# Substitutions in an antibody Fv against a putative gamma-glutamylcyclotransferase

The target, a putative gamma-glutamylcyclotransferase: MTHLFTYGSLMFEDVWNRLVKGNYLSQKATLNGYARRSVKEDEYPVIFQADELVEGVVYYDINEEDMVILDTFEGEYYERKEVELLVKDELIRACVYVLKEKHFDIIDPKPWSEALFATEGIKRFLANYKGFA

The starting Fv, numbered sequentially along each chain: VH: DVQLQESGPSLVKPSQTLSLTCSVTGDPITNRFWSWIRKFPGNRLEYMGYVSRRGRTSYNPSLKSRISITRDTSKNQYYLDLNSVTTEDTATYYCANDAGSYWGQGTLVTVSA VL: DIVLTQSPATLSVTPGNSVSLSCRASQSVEMYLHWYQQKSHESPRLLIKYTKILESGIPSRFSGSGSGTDFTLSINSVETEDFGMYFCQQIYTDAKTFGGGTKLEIK

The two are predicted to dock like this:
């Protein structure tokens, strides 16, 4: 019984469907109080606490087996935190993967572009990511 | 847990290359960005550059023509080379992770004829 | 090049009083501003990262605020162990410039 807010590669069906076994309803959502930024040398973004908004996708009612897969996919750089999301003017509790503070050295000040990831970055991401096996 | 230790010569002649080693324990150097920082007489700090978890580098533009940062993942070490030094390069040199949480104790390098 | 100007250069304070140290950037660095402490014969110690995030193990009497070009490090109820040099650093550009420092000393 876990809702998950996604804001980067997991928003894309080509990534999501390679990882999880179940089928989950999803909606657009907004996360307040976080900033999204590029990662130096990589295609995916990170978030951390700041006075900004992040637009993303919430997936509903993810089972425990798929949560373990997602935790493994996110790996050592992220931790899962509980947050409140805005979905169609309603507040919903969910989890989100946030960059661990000890790894803040990877943050690039440049904004992450969803559009560029969708067209070009996703190809490089899928070709290089080792966890799809 | 993570520990850093600088090593290298304490005296270098002008026009030579200053070369330092940072030995890292407690974490593989492929997991973080690692940097060099120096402190001049008079308490002025200067960021010099980093080597990334993938081995790529970024340098302070003021040093770009003279600096090289490299690494050896098998020894878990990374290195500073500063070419064509002058007496103005006399400083205490620190290695650190680029996020700033872990620092070596620093090593004083004097550039003198 | 971004210049960080720290003021005052020296700040004398009686233990138990509170102080604020200023760091001003010549152009916006957004939230990409760190604060370090350095005591004599020691390595720099990270206090505050990204303007206001307290580094693990740093006492809660330290706090940071500001954005863009104007930043403040606050120390509530200064203790004798707090005396030393304080530096701001911008991490917005590759130069990752440090400020000139503020010396905090006993009055």
């Amino acid at each position: 019984m876990t809702h998950l807010f996604t804001y980067g590669s997991l928003m894309f069906e080509d990534v999501w469907n390679r990882l999880v076994k179940g089928n989950y309803l999803s909606q657009k959502a907004t996360l307040n109080g976080y900033a999204r930024r590029s990662v130096k040398e990589d295609e995916y973004p990170v978030i951390f606490q700041a006075d900004e908004l992040v637009e993303g996708v919430v997936y509903y009612d993810i089972n425990e087996e798929d949560m373990v897969i997602l935790d493994t996919f996110e790996g050592e750089y992220y931790e899962r935190k509980e947050v409140e999301l805005l979905v169609k003017d309603e507040l919903i509790r969910a989890c989100v993967y946030v960059l661990k503070e000890k790894h803040f050295d990877i943050i690039d000040p440049k904004p992450w572009s969803e559009a560029l990831f969708a067209t070009e970055g996703i190809k490089r991401f899928l070709a290089n990511y080792k966890g799809f096996a | 847990d993570v520990q850093l230790q600088e090593s290298g010569p304490s005296l270098v002649k002008p026009s030579q290359t200053l070369s330092l080693t940072c030995s890292v324990t407690g974490d593989p150097i492929t997991n973080r960005f690692w940097s060099w920082i120096r402190k001049f007489p008079g308490n002025r700090l200067e960021y010099m550059g980093y080597v990334s978890r993938r081995g790529r580098t970024s340098y302070n533009p003021s040093l770009k023509s003279r600096i090289s940062i490299t690494r050896d993942t098998s020894k878990n070490q990374y290195y500073l080379d500063l070419n064509s030094v002058t007496t103005e390069d006399t400083a205490t040199y620190y290695c650190a992770n680029d996020a700033g949480s872990y620092w070596g104790q620093g090593t004083l390098v004097t550039v003198s004829a | 090049d971004i210049v960080l100007t720290q003021s005052p250069a020296t700040l004398s304070v009686t233990p138990g009083n509170s102080v604020s140290l200023s760091c001003r950037a010549s152009q916006s660095v957004e939230m990409y501003l760190h604060w370090y402490q350095q005591k004599s014969h020691e390595s720099p110690r990270l206090l505050i990262k990204y303007t206001k995030i307290l580094e693990s193990g740093i006492p809660s009497r330290f706090s940071g605020s500001g954005s863009g070009t104007d930043f403040t490090l606050s120390i509530n109820s200064v203790e004798t162990e707090d005396f030393g040099m304080y530096f701001c650093q911008q991490i917005y550009t590759d130069a990752k410039t440090f400020g000139g420092g503020t010396k905090l000393e006993i009055k």

All structures and effects on binding described here are computed predictions, not laboratory measurements.

## 1. Heavy R32N + D98Y

Heavy R32, in CDR-H1, hydrogen-bonds to the backbone of target K102 despite their like charges, while heavy D98, in CDR-H3, grazes target K40 and D105. Carrying both substitutions, the modelled complex appears far less stable than the starting one. No reliable pose emerges, and we cannot tell which change is responsible.

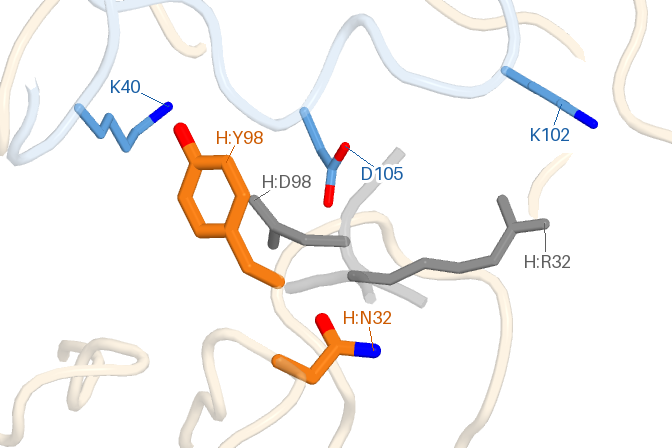
Heavy R32N + D98Y near target K40, K102 and D105, with old side chains gray, new ones orange and target residues blue. Here and below, any dashes link polar atoms that lie close in one sampled model; the description keeps to bonds found in a majority of the models.

## 2. Heavy F33Y + light Y92V

Heavy F33 lies against target K40, D105 and I106, and light Y92, in CDR-L3, rests on target P109. The predicted consequence is weaker binding than at the start. Heavy Y33 keeps the old contacts and adds a hydrogen bond to target E41, but light V92 makes no lasting contact. Losing the ring against the proline is a plausible cost, though neither substitution is tried alone.

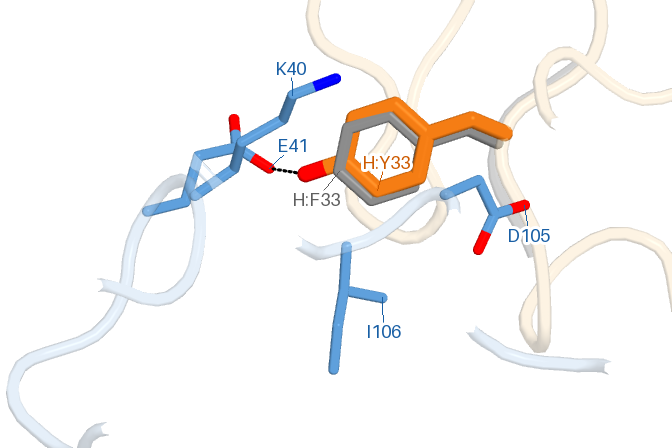
Heavy F33Y with target K40, E41, D105 and I106.

## 3. Heavy R53N

Heavy R53, in CDR-H2, forms a salt bridge with target D42, hydrogen-bonds to Y44 and Y77, and leans on Y77 and I106. With asparagine here, binding is expected to weaken sharply. The model finds no convincing pose, probably because a short, neutral amide supplies neither the reach nor the charge.

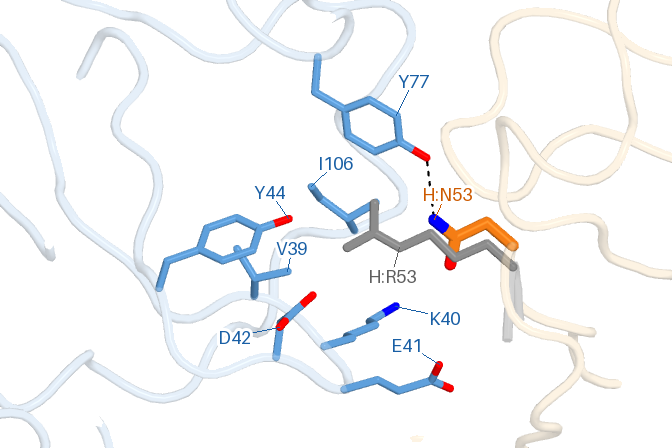
Heavy R53N with target D42, Y44, Y77 and I106.

## 4. Light I53H

Light I53, in CDR-L2, only brushes target E101 and F104. The predicted effect on affinity is strongly detrimental, and the pose becomes uncertain. Such faint contacts hardly explain this, although a polar ring may fit poorly beside F104. The starting design remains the best so far.

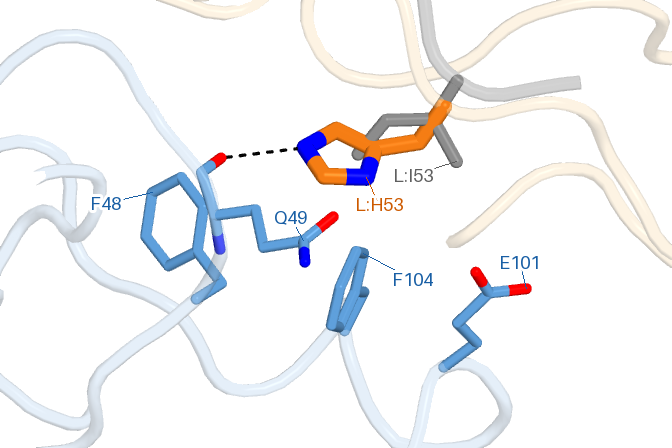
Light I53H with target F48, Q49, E101 and F104.

## 5. Light Y32F

Light Y32, in CDR-L1, hydrogen-bonds to target R37 and sits against P109. The computed verdict is a gain, making this the best design so far. Light F32 gives up the hydrogen bond but packs against both I107 and P109, suggesting that this greasy patch values the ring above the hydroxyl. The heavy chain also resettles: D98 forms a salt bridge with target K40, while F33 loses its hold on target D105.

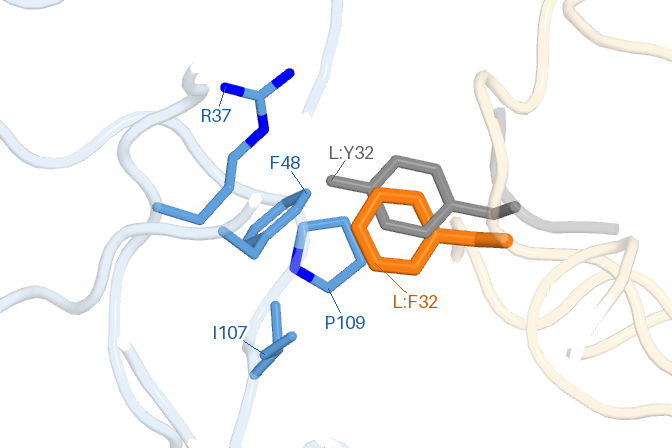
Light Y32F with target R37, F48, I107 and P109.

## 6. Light F32I

Next the ring lying against target I107 and P109 becomes a branched aliphatic group. The predicted interface is much less stable than that of the best design so far, with no trustworthy pose. Tyrosine and phenylalanine both sit here, so the site seems to need a flat aromatic face as well as hydrophobicity.

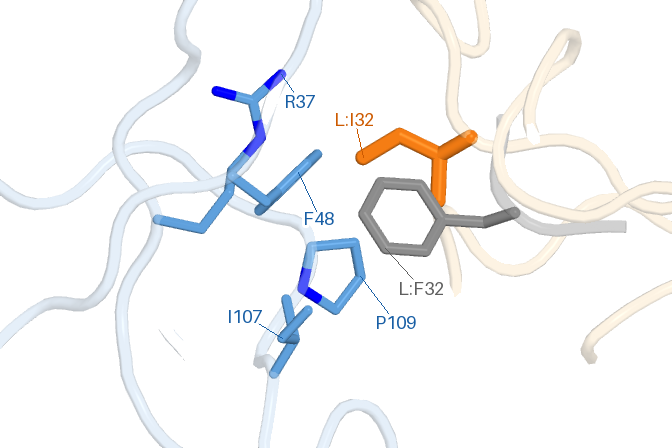
Light F32I with target R37, F48, I107 and P109.

## 7. Heavy R54G

Heavy R54, in CDR-H2, hydrogen-bonds to the backbone of target E41 and pairs with D42. Carrying glycine, the modelled complex appears less stable than the best design so far. The position no longer engages this acidic loop, which probably accounts for the loss; glycine may also loosen the CDR.

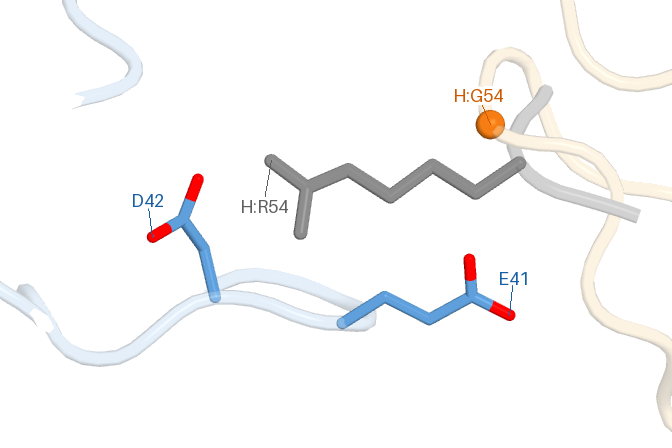
Heavy R54G with target E41 and D42.

## 8. Heavy S52N + light Y50W

Heavy S52 hydrogen-bonds to target E41. Light Y50, in CDR-L2, lies against target F104 and hydrogen-bonds to its backbone. The predicted consequence is greatly weakened binding, without a dependable pose. Both replacements add bulk and remove a hydroxyl, so either could be responsible.

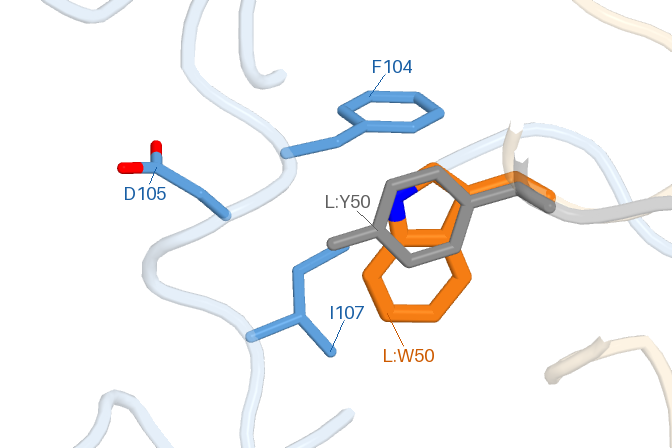
Light Y50W with target F104, D105 and I107.

## 9. Heavy D98H

Heavy D98 currently forms a salt bridge with target K40. With histidine introduced, binding is expected to improve, and the substitution joins light Y32F in the best design so far. Heavy H98 rests against target D105, and heavy F33 recovers its packing on D105 and I106 and its backbone hydrogen bond to D105. Removing a carboxylate from beside D105 plausibly outweighs the lost salt bridge.

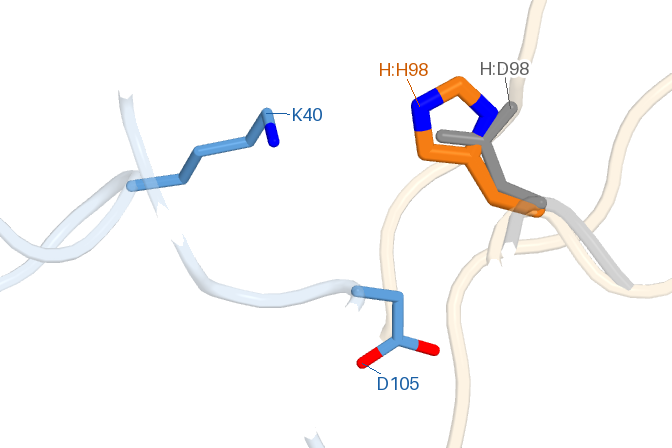
Heavy D98H with target K40 and D105, the old binder superposed on the new pose.

## 10. Heavy A99Q

Heavy A99, in CDR-H3, now makes only glancing contact with target D105. Little effect on affinity is expected, and the best design so far stands. Heavy Q99 reaches target F104 and hydrogen-bonds to the backbone of E101. There is evidently room here, but desolvating the amide may cost what those contacts earn.

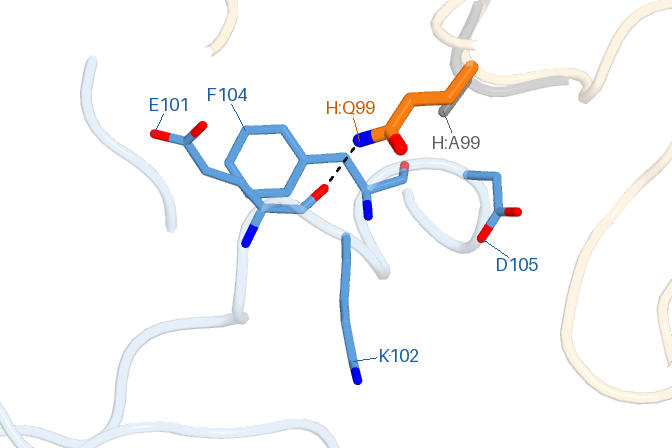
Heavy A99Q with target E101, K102, F104 and D105.

## 11. Heavy A99K

The same alanine beside target D105 now becomes lysine. The computed verdict is a large loss against the best design so far. Heavy K99 merely skims target K102 and D105, and light M31 and K52 both come away from target A50. Since neutral glutamine is tolerated, the likely trouble is a positive charge near K102, perhaps shifting the whole Fv.

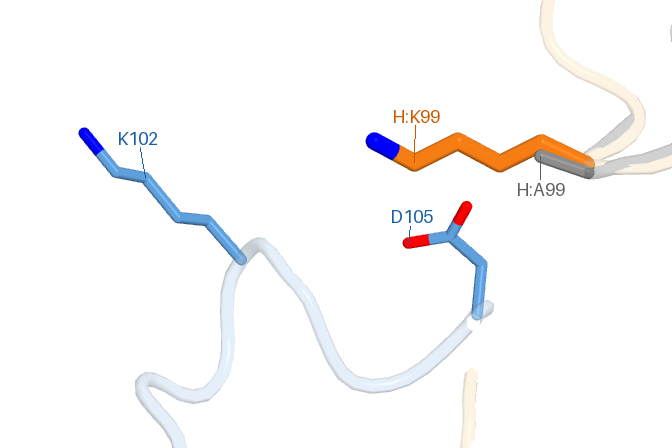
Heavy A99K with target K102 and D105, the old binder superposed on the new pose.

## 12. Heavy R32Y + A99V

Heavy R32 hydrogen-bonds to the backbone of target K102, close to its like charge, and heavy A99 scarcely meets target D105. The predicted interface is more stable, so both substitutions enter the best design so far. Heavy V99 packs against target F104 and D105, while heavy Y32 lies loosely by K102, H103 and D105. Added nonpolar contact and relief of repulsion are both reasonable explanations, and the pair does not separate them.

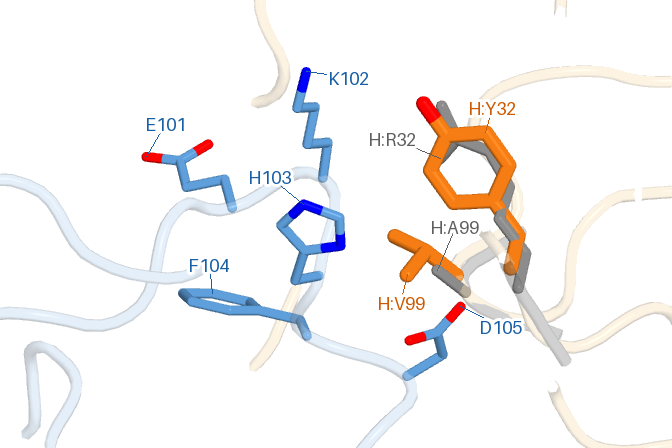
Heavy R32Y + A99V with target K102, H103, F104 and D105.

## 13. Heavy Y32K

Heavy Y32 is only lightly in touch with target K102, H103 and D105. Carrying lysine, the modelled complex appears less stable than the best design so far. Heavy K32 makes little contact, and heavy R53 leaves target H103 and D105 for D42. Restoring a positive charge beside K102 is a likely cost, as the rearrangement may be.

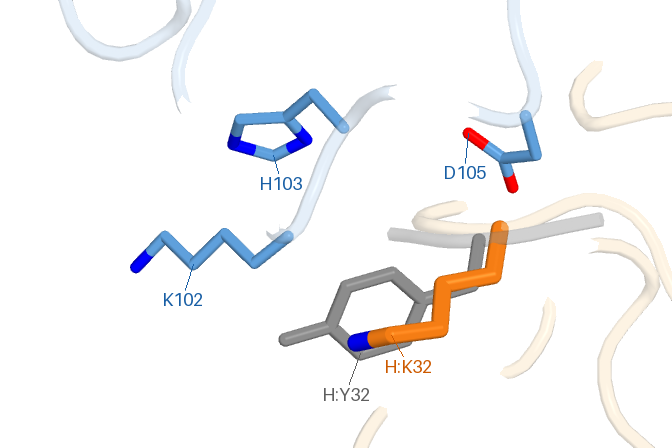
Heavy Y32K with target K102, H103 and D105.

## 14. Light L54R

Light L54, in CDR-L2, has only marginal contact with target E101. The predicted consequence is preserved binding, so leucine stays. Arginine is just as peripheral and forms no salt bridge, presumably because it lies too far from the glutamate.

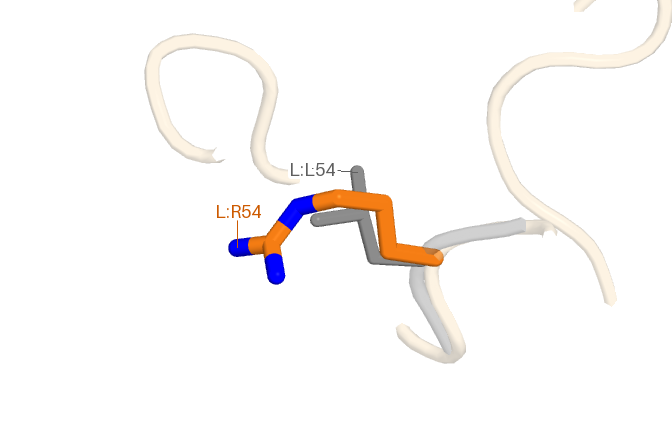
Light L54R, with no target residue close enough to be drawn.

## 15. Heavy R56S

Heavy R56, in CDR-H2, lies against target E41. With serine introduced, binding is expected to stay about the same, and arginine is kept. Heavy S56 hydrogen-bonds to E41, apparently a fair exchange for the packing, so positive charge seems dispensable here.

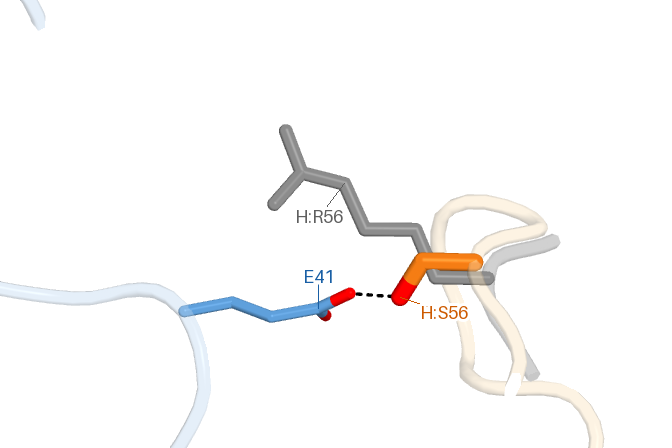
Heavy R56S with target E41.

## 16. Heavy R53K

In the best design so far, heavy R53 packs against target Y77, hydrogen-bonds to Y77 and H103, and forms a salt bridge with D105. No appreciable effect on affinity is expected, and arginine remains. Lysine keeps all of these except the bond to H103. Together with the earlier asparagine variant, this suggests that length and positive charge matter more than the guanidinium itself.

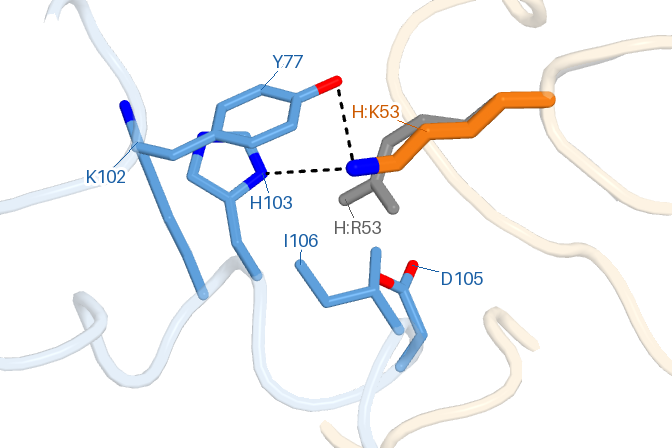
Heavy R53K with target Y77, H103 and D105.

## 17. Light M31I

Light M31, in CDR-L1, spreads across target F48, A50 and E52. The computed verdict is neutral, so methionine stays. Isoleucine retains only F48, and neighbouring light F32 loses its own contact with that ring. The contacts alone do not explain why so little changes.

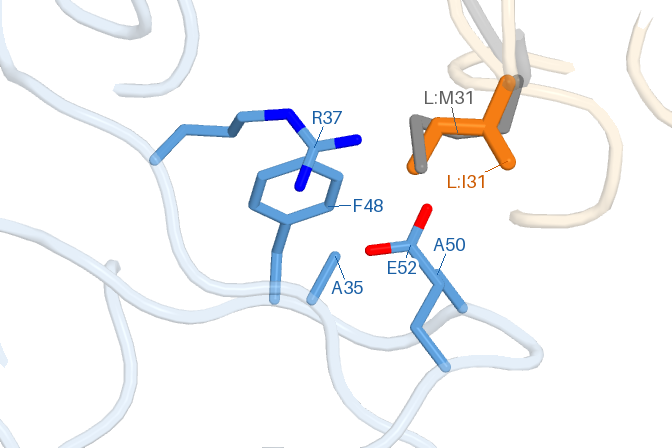
Light M31I with target F48, A50 and E52.

## The resulting design

The best design overall is variant 12, carrying heavy R32Y + D98H + A99V and light Y32F. It is predicted to bind far better than the starting Fv, and its interface is modelled with confidence.

Its sequence: VH: DVQLQESGPSLVKPSQTLSLTCSVTGDPITNYFWSWIRKFPGNRLEYMGYVSRRGRTSYNPSLKSRISITRDTSKNQYYLDLNSVTTEDTATYYCANHVGSYWGQGTLVTVSA VL: DIVLTQSPATLSVTPGNSVSLSCRASQSVEMFLHWYQQKSHESPRLLIKYTKILESGIPSRFSGSGSGTDFTLSINSVETEDFGMYFCQQIYTDAKTFGGGTKLEIK

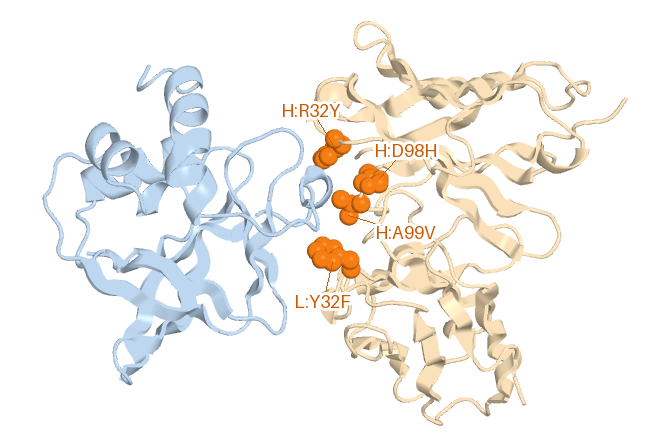
The final complex, with the target pale blue, the binder pale orange and side chains that differ from the start as orange spheres.

## What this target wants from a binder

The predictions favor aromatic side chains against the target's nonpolar surface at F48, F104, I107 and P109. Light 32 needs a ring, with phenylalanine preferred to tyrosine. Light I53, beside F104, is best not exchanged for histidine. Light Y50 and Y92 also pack here and seem worth keeping, though each was changed only in a pair.

Along the target's acidic residues, the predictions favor a long cation at heavy 53, reaching Y77 and D105, and arginine at heavy 54 for E41 and D42. Heavy F33 and S52 support this side, while light E30, K49 and K52 form untested salt bridges with target R37, E101 and D51.

Around target K102 to D105, largely uncharged side chains fare best: histidine over aspartate at heavy 98, and tyrosine at heavy 32 together with valine at heavy 99. Light 31, light 54 and heavy 56 each tolerate the one alternative tried. The predictions argue against lysine at heavy 32 or 99, short neutral residues at heavy 53 or 54, and losing the ring at light 32.